# A nanobody against a Bacillaceae NIPSNAP domain protein

Target, a NIPSNAP domain-containing protein from Bacillaceae: MVIYRVKTYKISEKNLELFNEFFIQYLFPNQIKNGSSLIGRWVNSSKNKVTAIWAYENYNHYEEIERKIRQTKMHKEAKKRKKELPKLFISSSQEFWEMTGDYKEKERNSSETVDI

Starting nanobody: QVQLQESGGGLVQAGGSLRLSCAASGSISYIFNTGWYRQAPGKEREFVAGINILDNTKYADSVKGRFTISRDNAKNTVYLQMNSLKPEDTAVYYCAVSKTFLGLKVSVKPEEYNYWGQGTQVTVSS

Structure prediction before any mutation:
Amino acid sequence: MVIYRVKTYKISEKNLELFNEFFIQYLFPNQIKNGSSLIGRWVNSSKNKVTAIWAYENYNHYEEIERKIRQTKMHKEAKKRKKELPKLFISSSQEFWEMTGDYKEKERNSSETVDI
Amino acid sequence: QVQLQESGGGLVQAGGSLRLSCAASGSISYIFNTGWYRQAPGKEREFVAGINILDNTKYADSVKGRFTISRDNAKNTVYLQMNSLKPEDTAVYYCAVSKTFLGLKVSVKPEEYNYWGQGTQVTVSS
């Protein structure tokens, strides 16, 4: 069953752009290369929280991806770069969620006719 | 706002090598693709090589095997290593970046690139 990792960071607004740069350069590529799927990444209106939602096939799939990421050169590069930067976020938390249903609308079958 | 600075152009004899650099500054969040284009006088601008944040690459057939694109995150710089240069490679070389993520694809369409550099001249003599 598909599960969703909801990761939320508390940040200082002054670090938002730097956090976004670090994410794009080091975190996102490593996640995608190793099999994670990003549903989206948002900032709140006060610009002091960032939330990312990732989809996985199941919890074991998540754990396997995280293990692979920790072994990559990019992970080591990310850790080295992070030491050169100011603290990017104050704290973080995560939860794992499931969809309550499939809410995506299906396209109409091409053989069906719509009465006008 | 993104500023792009090309460097590394110049005059070289056929068979020689050059390395172009494209350094990005300003609002560099969400740069997903970097590409190199070139334009010779009287010709349309053509795609040369591109790289995305996943390190997927694409090359024009005319440069495949001779040119290599790479990136350095710490320097916010993308390189184009050009080996075995030919007089036909003579052009102004432009770097460009895109803020649109295309998954595994590397963009080859110039309209998908949001910001462009000023260009650097490469001249390959016989």

The site is mostly helical. Target residues I24, F28, P29 and I32 form a hydrophobic patch, accompanied by polar E17, N20, E21, Q25 and K33. Target Y26, M74 and R81, and the strand residue R41, also belong to the site. Numbering is sequential along each chain and follows no antibody scheme.

At the start, the binder's CDR1 meets target E17, E21, I24 and F28, while CDR2 covers the hydrophobic patch and forms a salt bridge from binder D55 to target K33. Binder F101 in CDR3 rests on target F28, and the framework residues N73 and N76 hydrogen-bond to target Q25.

The structures and binding outcomes here are all computer predictions, with no measurement behind them. Each step edits the binder and is compared with the parent sequence, the best design up to that point.

## CDR1 and CDR2 around target I24 and F28

Step 1 makes the CDR2 edit I53K, and predicted affinity falls. In the parent sequence, I53 lies against target I24, F28 and P29. The variant has no reliable binding pose, so its contacts cannot be read. A likely reason is that lysine brings a charge into a nonpolar patch with nothing there to balance it.

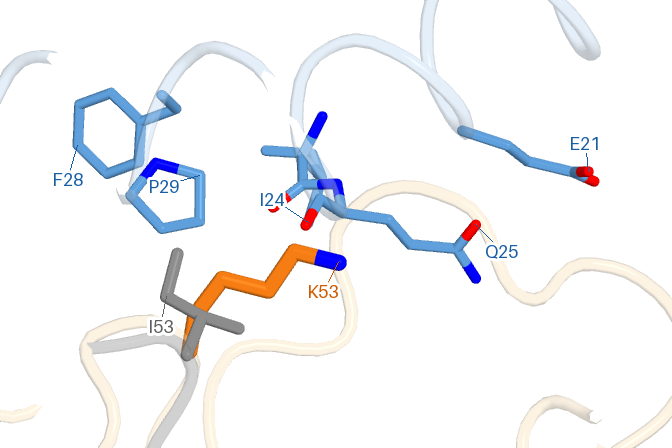
I53K, overlaid on the parent pose near target E21, I24, Q25, F28 and P29, with the old side chain in gray, the new one in orange and target residues in blue. In every panel, a dashed line is a polar contact in that particular model; the text follows the consensus of the predictions, so the two can differ.

With F32H in CDR1, step 2 decreases predicted affinity. The phenylalanine sits against target I24 and F28, whereas the histidine variant cannot be placed with confidence. Histidine keeps a flat ring, but a smaller and more polar one, which probably suits these hydrophobic neighbors less well.

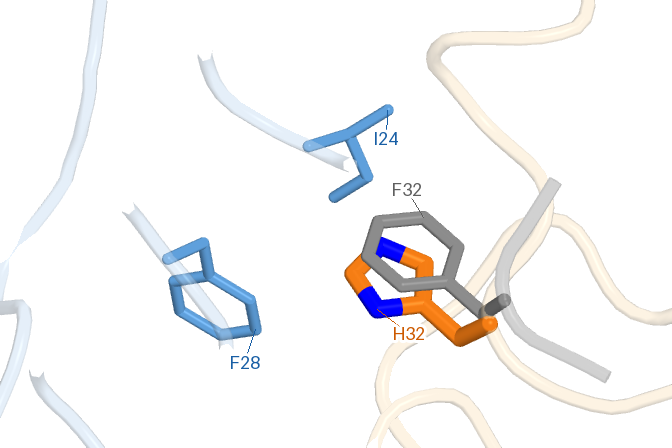
F32H beside target I24 and F28.

Step 3 combines Y30K in CDR1 with L54N in CDR2, and predicted affinity falls. Binder Y30 originally touches target I24, and binder L54 covers target P29, I32 and K33. No dependable pose emerges for the variant. Both edits put polar groups where there was nonpolar packing, and either could be responsible.

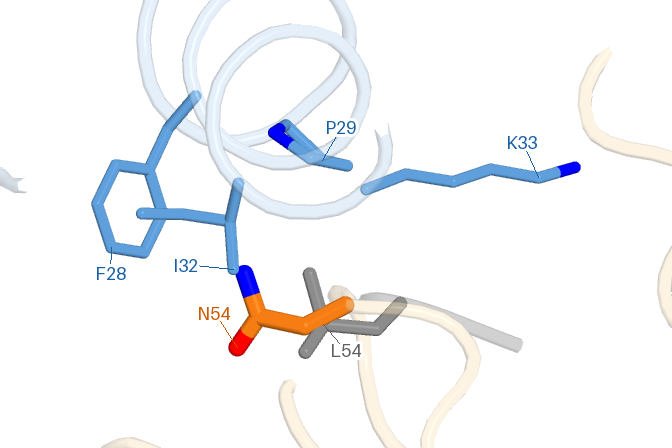
L54N with target F28, P29, I32 and K33.

Step 4 tries F32W, for which predicted affinity decreases. The phenylalanine's contacts with target I24 and F28 give way to an uncertain pose. Tryptophan offers more aromatic surface, so taken with histidine the result suggests that size and shape matter here, and that having a ring is not enough.

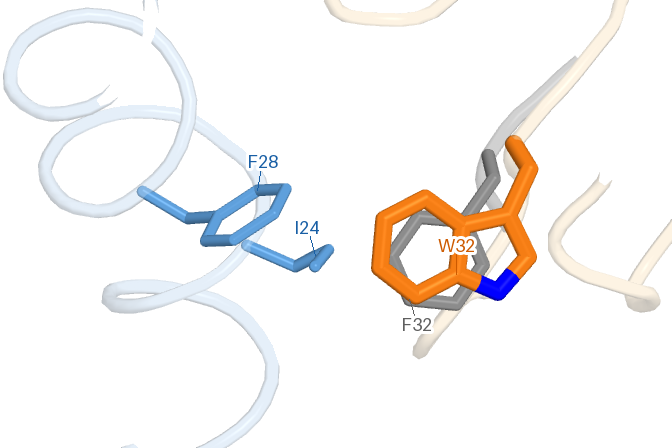
F32W beside target I24 and F28.

Two CDR1 edits, I28E and Y30F, make up step 5, and predicted affinity falls. Binder I28 rests on target E21 and binder Y30 on target I24, but the variant's placement is unresolved. A glutamate next to target E21 could be repelled by it. The tyrosine loses its hydroxyl at the same time, however, so the cause stays open.

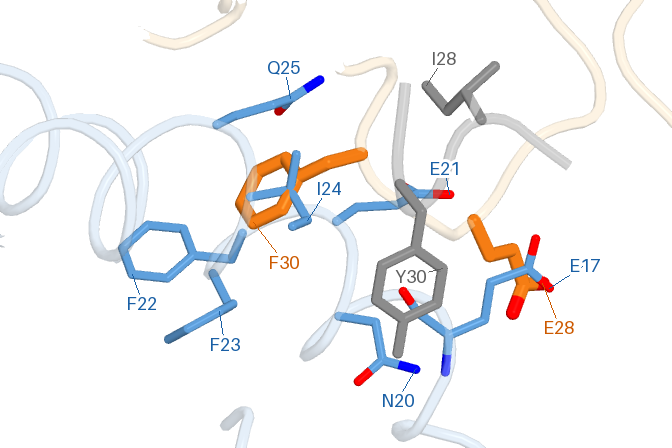
Y30F and I28E, overlaid on the parent pose near target E17, N20, E21, F22, F23, I24 and Q25.

## Contacts at target E21 and along the hydrophobic patch

Step 6 introduces I28T, and predicted affinity rises sharply. Where isoleucine only leaned on target E21, threonine forms a hydrogen bond with it. The framework also gains hydrogen bonds, from the backbone of binder N73 to target Q25 and from binder N76 to target E21. Threonine keeps isoleucine's branched shape while offering the carboxylate a hydroxyl donor, which plausibly seats this whole edge of the binder better. I28T enters the parent sequence.

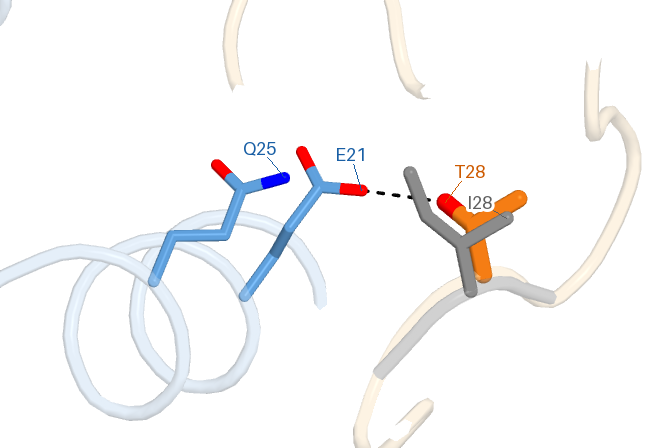
I28T with target E21 and Q25.

In step 7 the edit is F101W in CDR3, and predicted affinity increases. Both the old and new rings lie on target F28, and the larger indole may cover this part of the patch more fully. The salt bridge between binder D55 and target K33 disappears, so the gain evidently does not depend on it. F101W is carried forward.

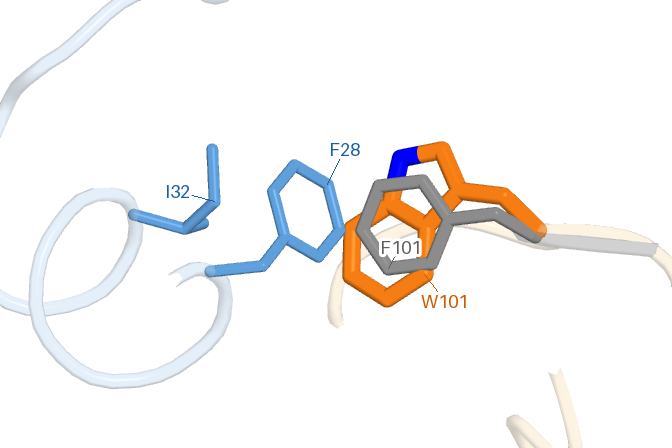
F101W with target F28 and I32.

Step 8 pairs I53V in CDR2 with S107A in CDR3, and predicted affinity rises. Isoleucine reached target I24, F28 and P29, while the shorter valine keeps only P29. Binder position 107 has no persistent contact with the target as either serine or alanine. The contacts do not explain the gain, and neither edit can be credited separately. Both join the parent sequence.

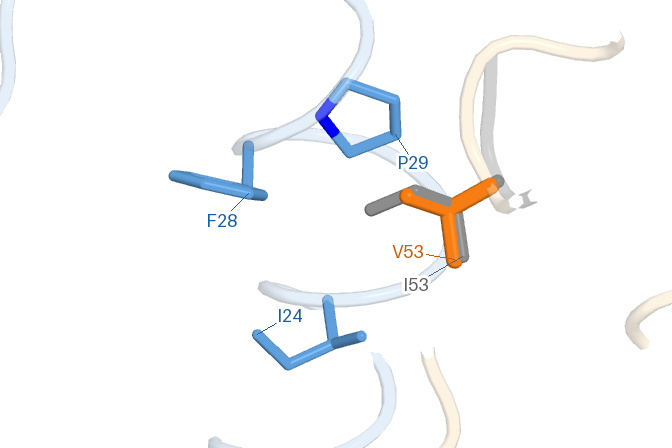
I53V with target I24, F28 and P29.

## Side chains facing target N20, I24 and P29

Step 9 tests Y30L, and predicted affinity is essentially unchanged. In the current parent sequence, Y30 hydrogen-bonds to target N20 and lies against both N20 and I24. Leucine retains only the I24 contact. This suggests that nonpolar contact with target I24 is the main job of the position, and that the hydrogen bond is dispensable. The parent sequence keeps its tyrosine.

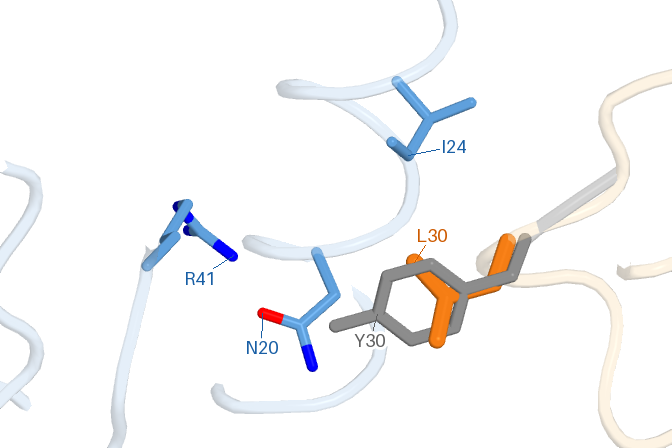
Y30L near target N20, I24 and R41.

Step 10 makes the edit L54I, and predicted affinity holds about steady. Isoleucine covers target P29, I32 and K33 just as leucine does. The backbone hydrogen bond from this position to target K33 is lost, while binder V53 picks up contact with target F28. Either isomer seems to supply the hydrocarbon this surface needs, and L54 stays.

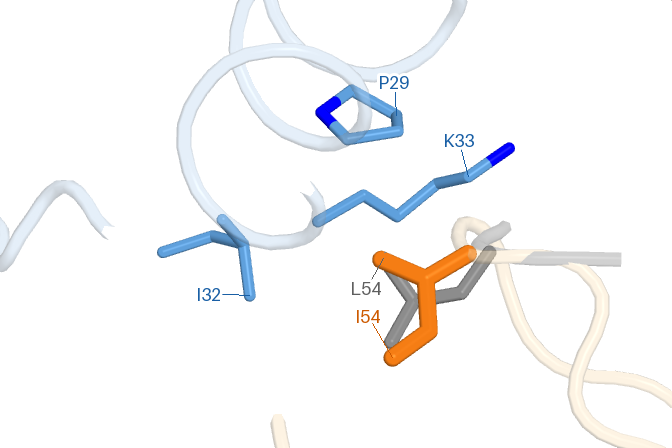
L54I with target P29, I32 and K33.

Y30G, in step 11, decreases predicted affinity. Glycine gives up the tyrosine's contacts with target N20 and only grazes target I24. Binder S29 gains a backbone hydrogen bond to target E17, and binder A74 loses its contact with target R81. The missing cover over I24 is a likely cost, and glycine may also loosen the loop.

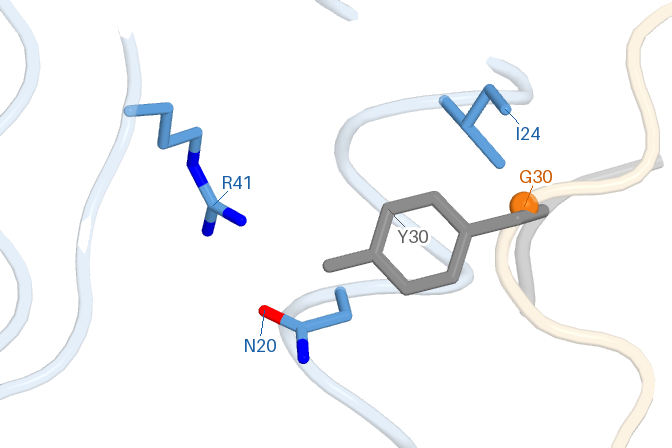
Y30G near target N20, I24 and R41.

Step 12 joins F32Y with V53P, and predicted affinity falls steeply. The parent sequence has F32 on target I24 and F28, and V53 on target P29, but the variant yields no trustworthy pose. Tyrosine adds a hydroxyl at a hydrophobic contact, and proline restricts the CDR2 backbone. Either change, or both, could upset the fit.

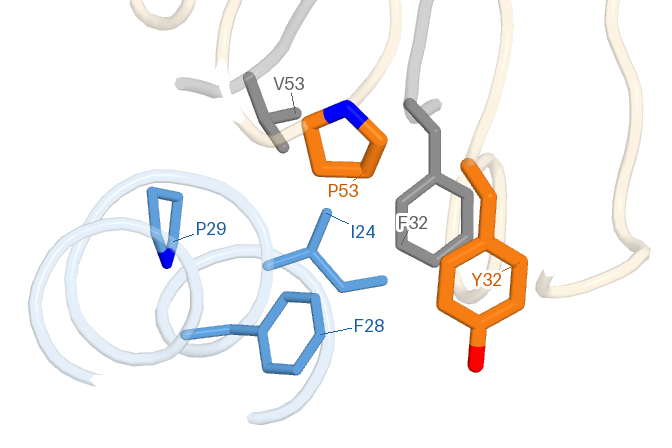
V53P and F32Y with target I24, F28 and P29.

Step 13 makes F32L alone, and predicted affinity decreases greatly. Leucine still touches target I24 but no longer reaches target F28. Binder Y30 also loses its hydrogen bond and packing with target N20. The phenyl ring therefore appears both to span I24 and F28 and to help position the rest of CDR1, which hydrophobicity alone does not achieve.

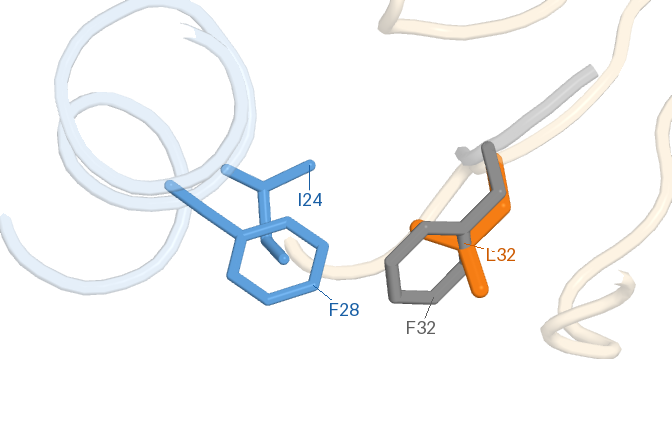
F32L beside target I24 and F28.

Step 14 brings Y30S, and predicted affinity falls. Serine makes no lasting contact with the target, where tyrosine engaged both N20 and I24. It has a hydroxyl too, but is apparently too short to reach either partner.

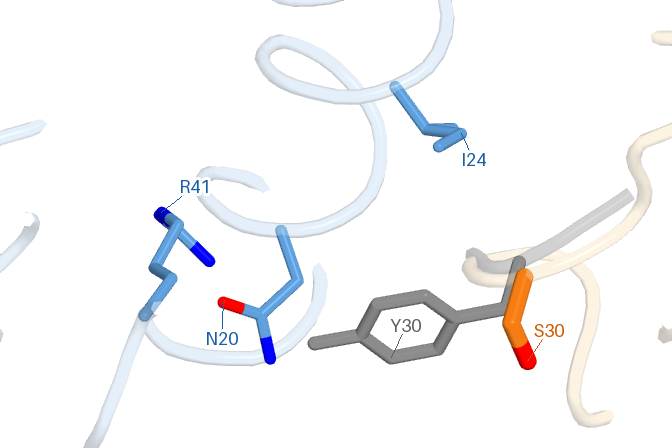
Y30S near target N20, I24 and R41.

For Y30V in step 15, predicted affinity falls a long way. Valine loses target N20 and hardly meets target I24, although binder V53 gains contact with target F28. Set beside leucine, it suggests that a hydrophobic residue here needs enough length to reach I24. The contacts do not explain why the penalty is larger than for glycine or serine, though branching close to the backbone may sit badly in this loop.

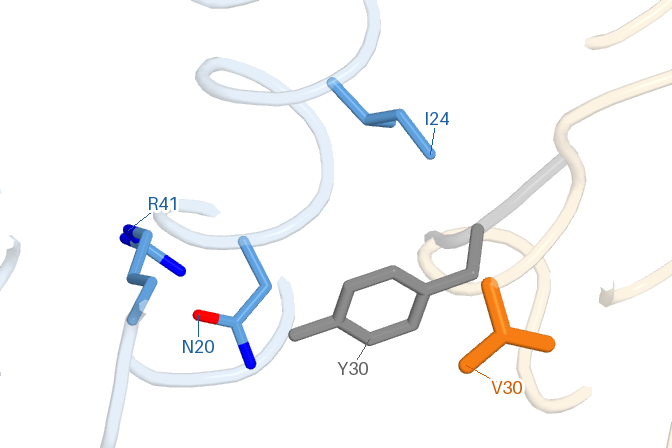
Y30V near target N20, I24 and R41.

## CDR1 along the acidic edge, with neighboring positions

Step 16 makes the CDR1 edits T28I and T34K, and predicted affinity decreases. Restoring isoleucine trades the hydrogen bond to target E21 for simple packing. Binder position 34 has no stable target contact before or after. The direction agrees with step 6, which isolates position 28, but an added effect of the lysine cannot be excluded.

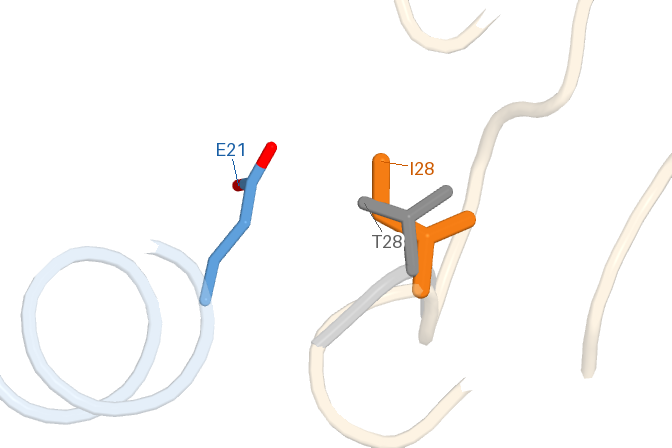
T28I beside target E21.

Step 17 combines T28D and L54D, and predicted affinity falls sharply. Binder T28 donated a hydrogen bond to target E21, and binder L54 covered target P29, I32 and K33, with a backbone hydrogen bond to the lysine. The variant has no well-defined pose. One aspartate would face a like charge and the other a largely nonpolar surface, despite the nearby lysine. Their separate costs are unknown.

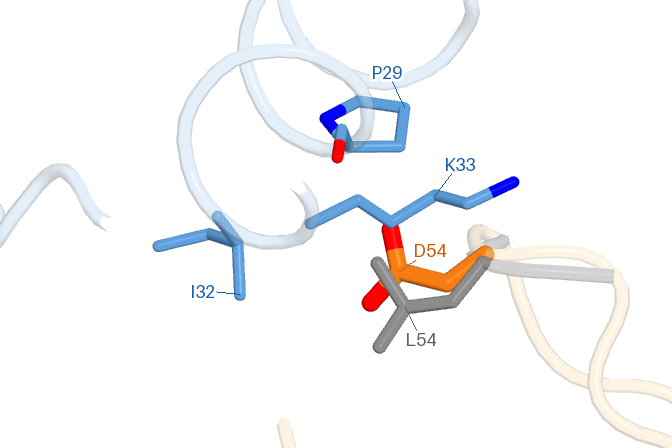
L54D, overlaid on the parent pose near target P29, I32 and K33.

With S29N and F32Y together in step 18, predicted affinity decreases by a wide margin. Asparagine keeps the serine's packing on target N20 and E21 but loses its hydrogen bond to target E17. The new tyrosine holds target I24 and loses target F28, and binder Y30 stops packing against target N20 and I24. CDR1 seems to be unseated at several points. F32Y appears in both this step and step 12, which makes it a suspect, but it is never tested alone.

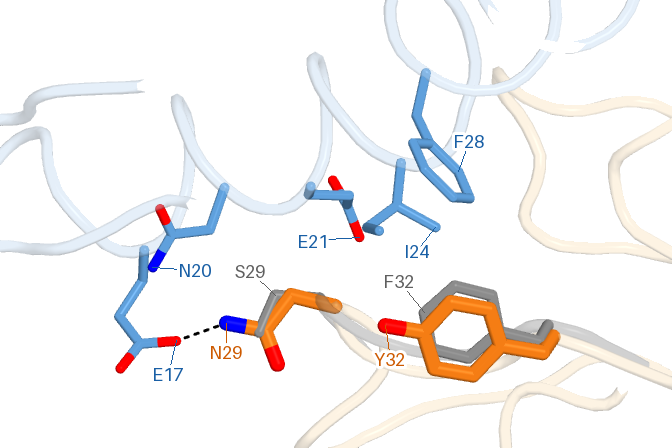
S29N and F32Y with target E17, N20, E21, I24 and F28.

## The resulting interface

The best design overall comes from step 8 and carries I28T, I53V, F101W and S107A. Its predicted affinity is far above that of the starting nanobody, and its interface is modelled with confidence.

Final sequence: QVQLQESGGGLVQAGGSLRLSCAASGSTSYIFNTGWYRQAPGKEREFVAGINVLDNTKYADSVKGRFTISRDNAKNTVYLQMNSLKPEDTAVYYCAVSKTWLGLKVAVKPEEYNYWGQGTQVTVSS

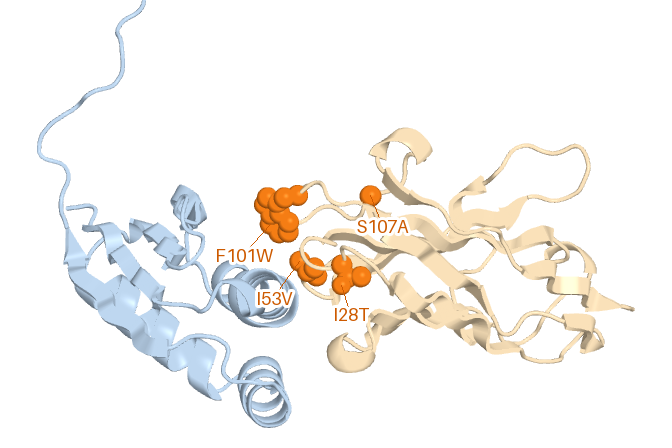
The whole final complex, with the target in pale blue, the binder in pale orange and the side chains that differ from the start as orange spheres.

## What this target wants from a binder

Along the polar edge, the predictions favor small, neutral hydrogen-bond donors. Binder T28 pairing with target E21 brings the largest gain, and binder S29 bonds to target E17. The framework takes part as well: binder N73 engages target Q25 and Y26, binder N76 bonds to target E21 and Q25, and binder A74 rests on target R81. These framework positions are never edited, so their preferences are untested.

Over the hydrophobic patch, the predictions favor nonpolar side chains of the proper shape. Binder position 32 does best with phenylalanine spanning target I24 and F28. Position 30 needs the reach of tyrosine or leucine to cover target I24. Valine at 53 is compatible with target P29, and leucine or isoleucine at 54 covers target P29, I32 and K33. Tryptophan is preferred to phenylalanine at 101, where it lies on target F28 and I32 in the final model.

The predictions disfavor lysine at binder position 53, short side chains at 30, and histidine, tryptophan or leucine at 32. Acidic residues at 28, polar or charged residues at 54, proline at 53 and tyrosine at 32 also look risky, although that evidence comes only from paired edits.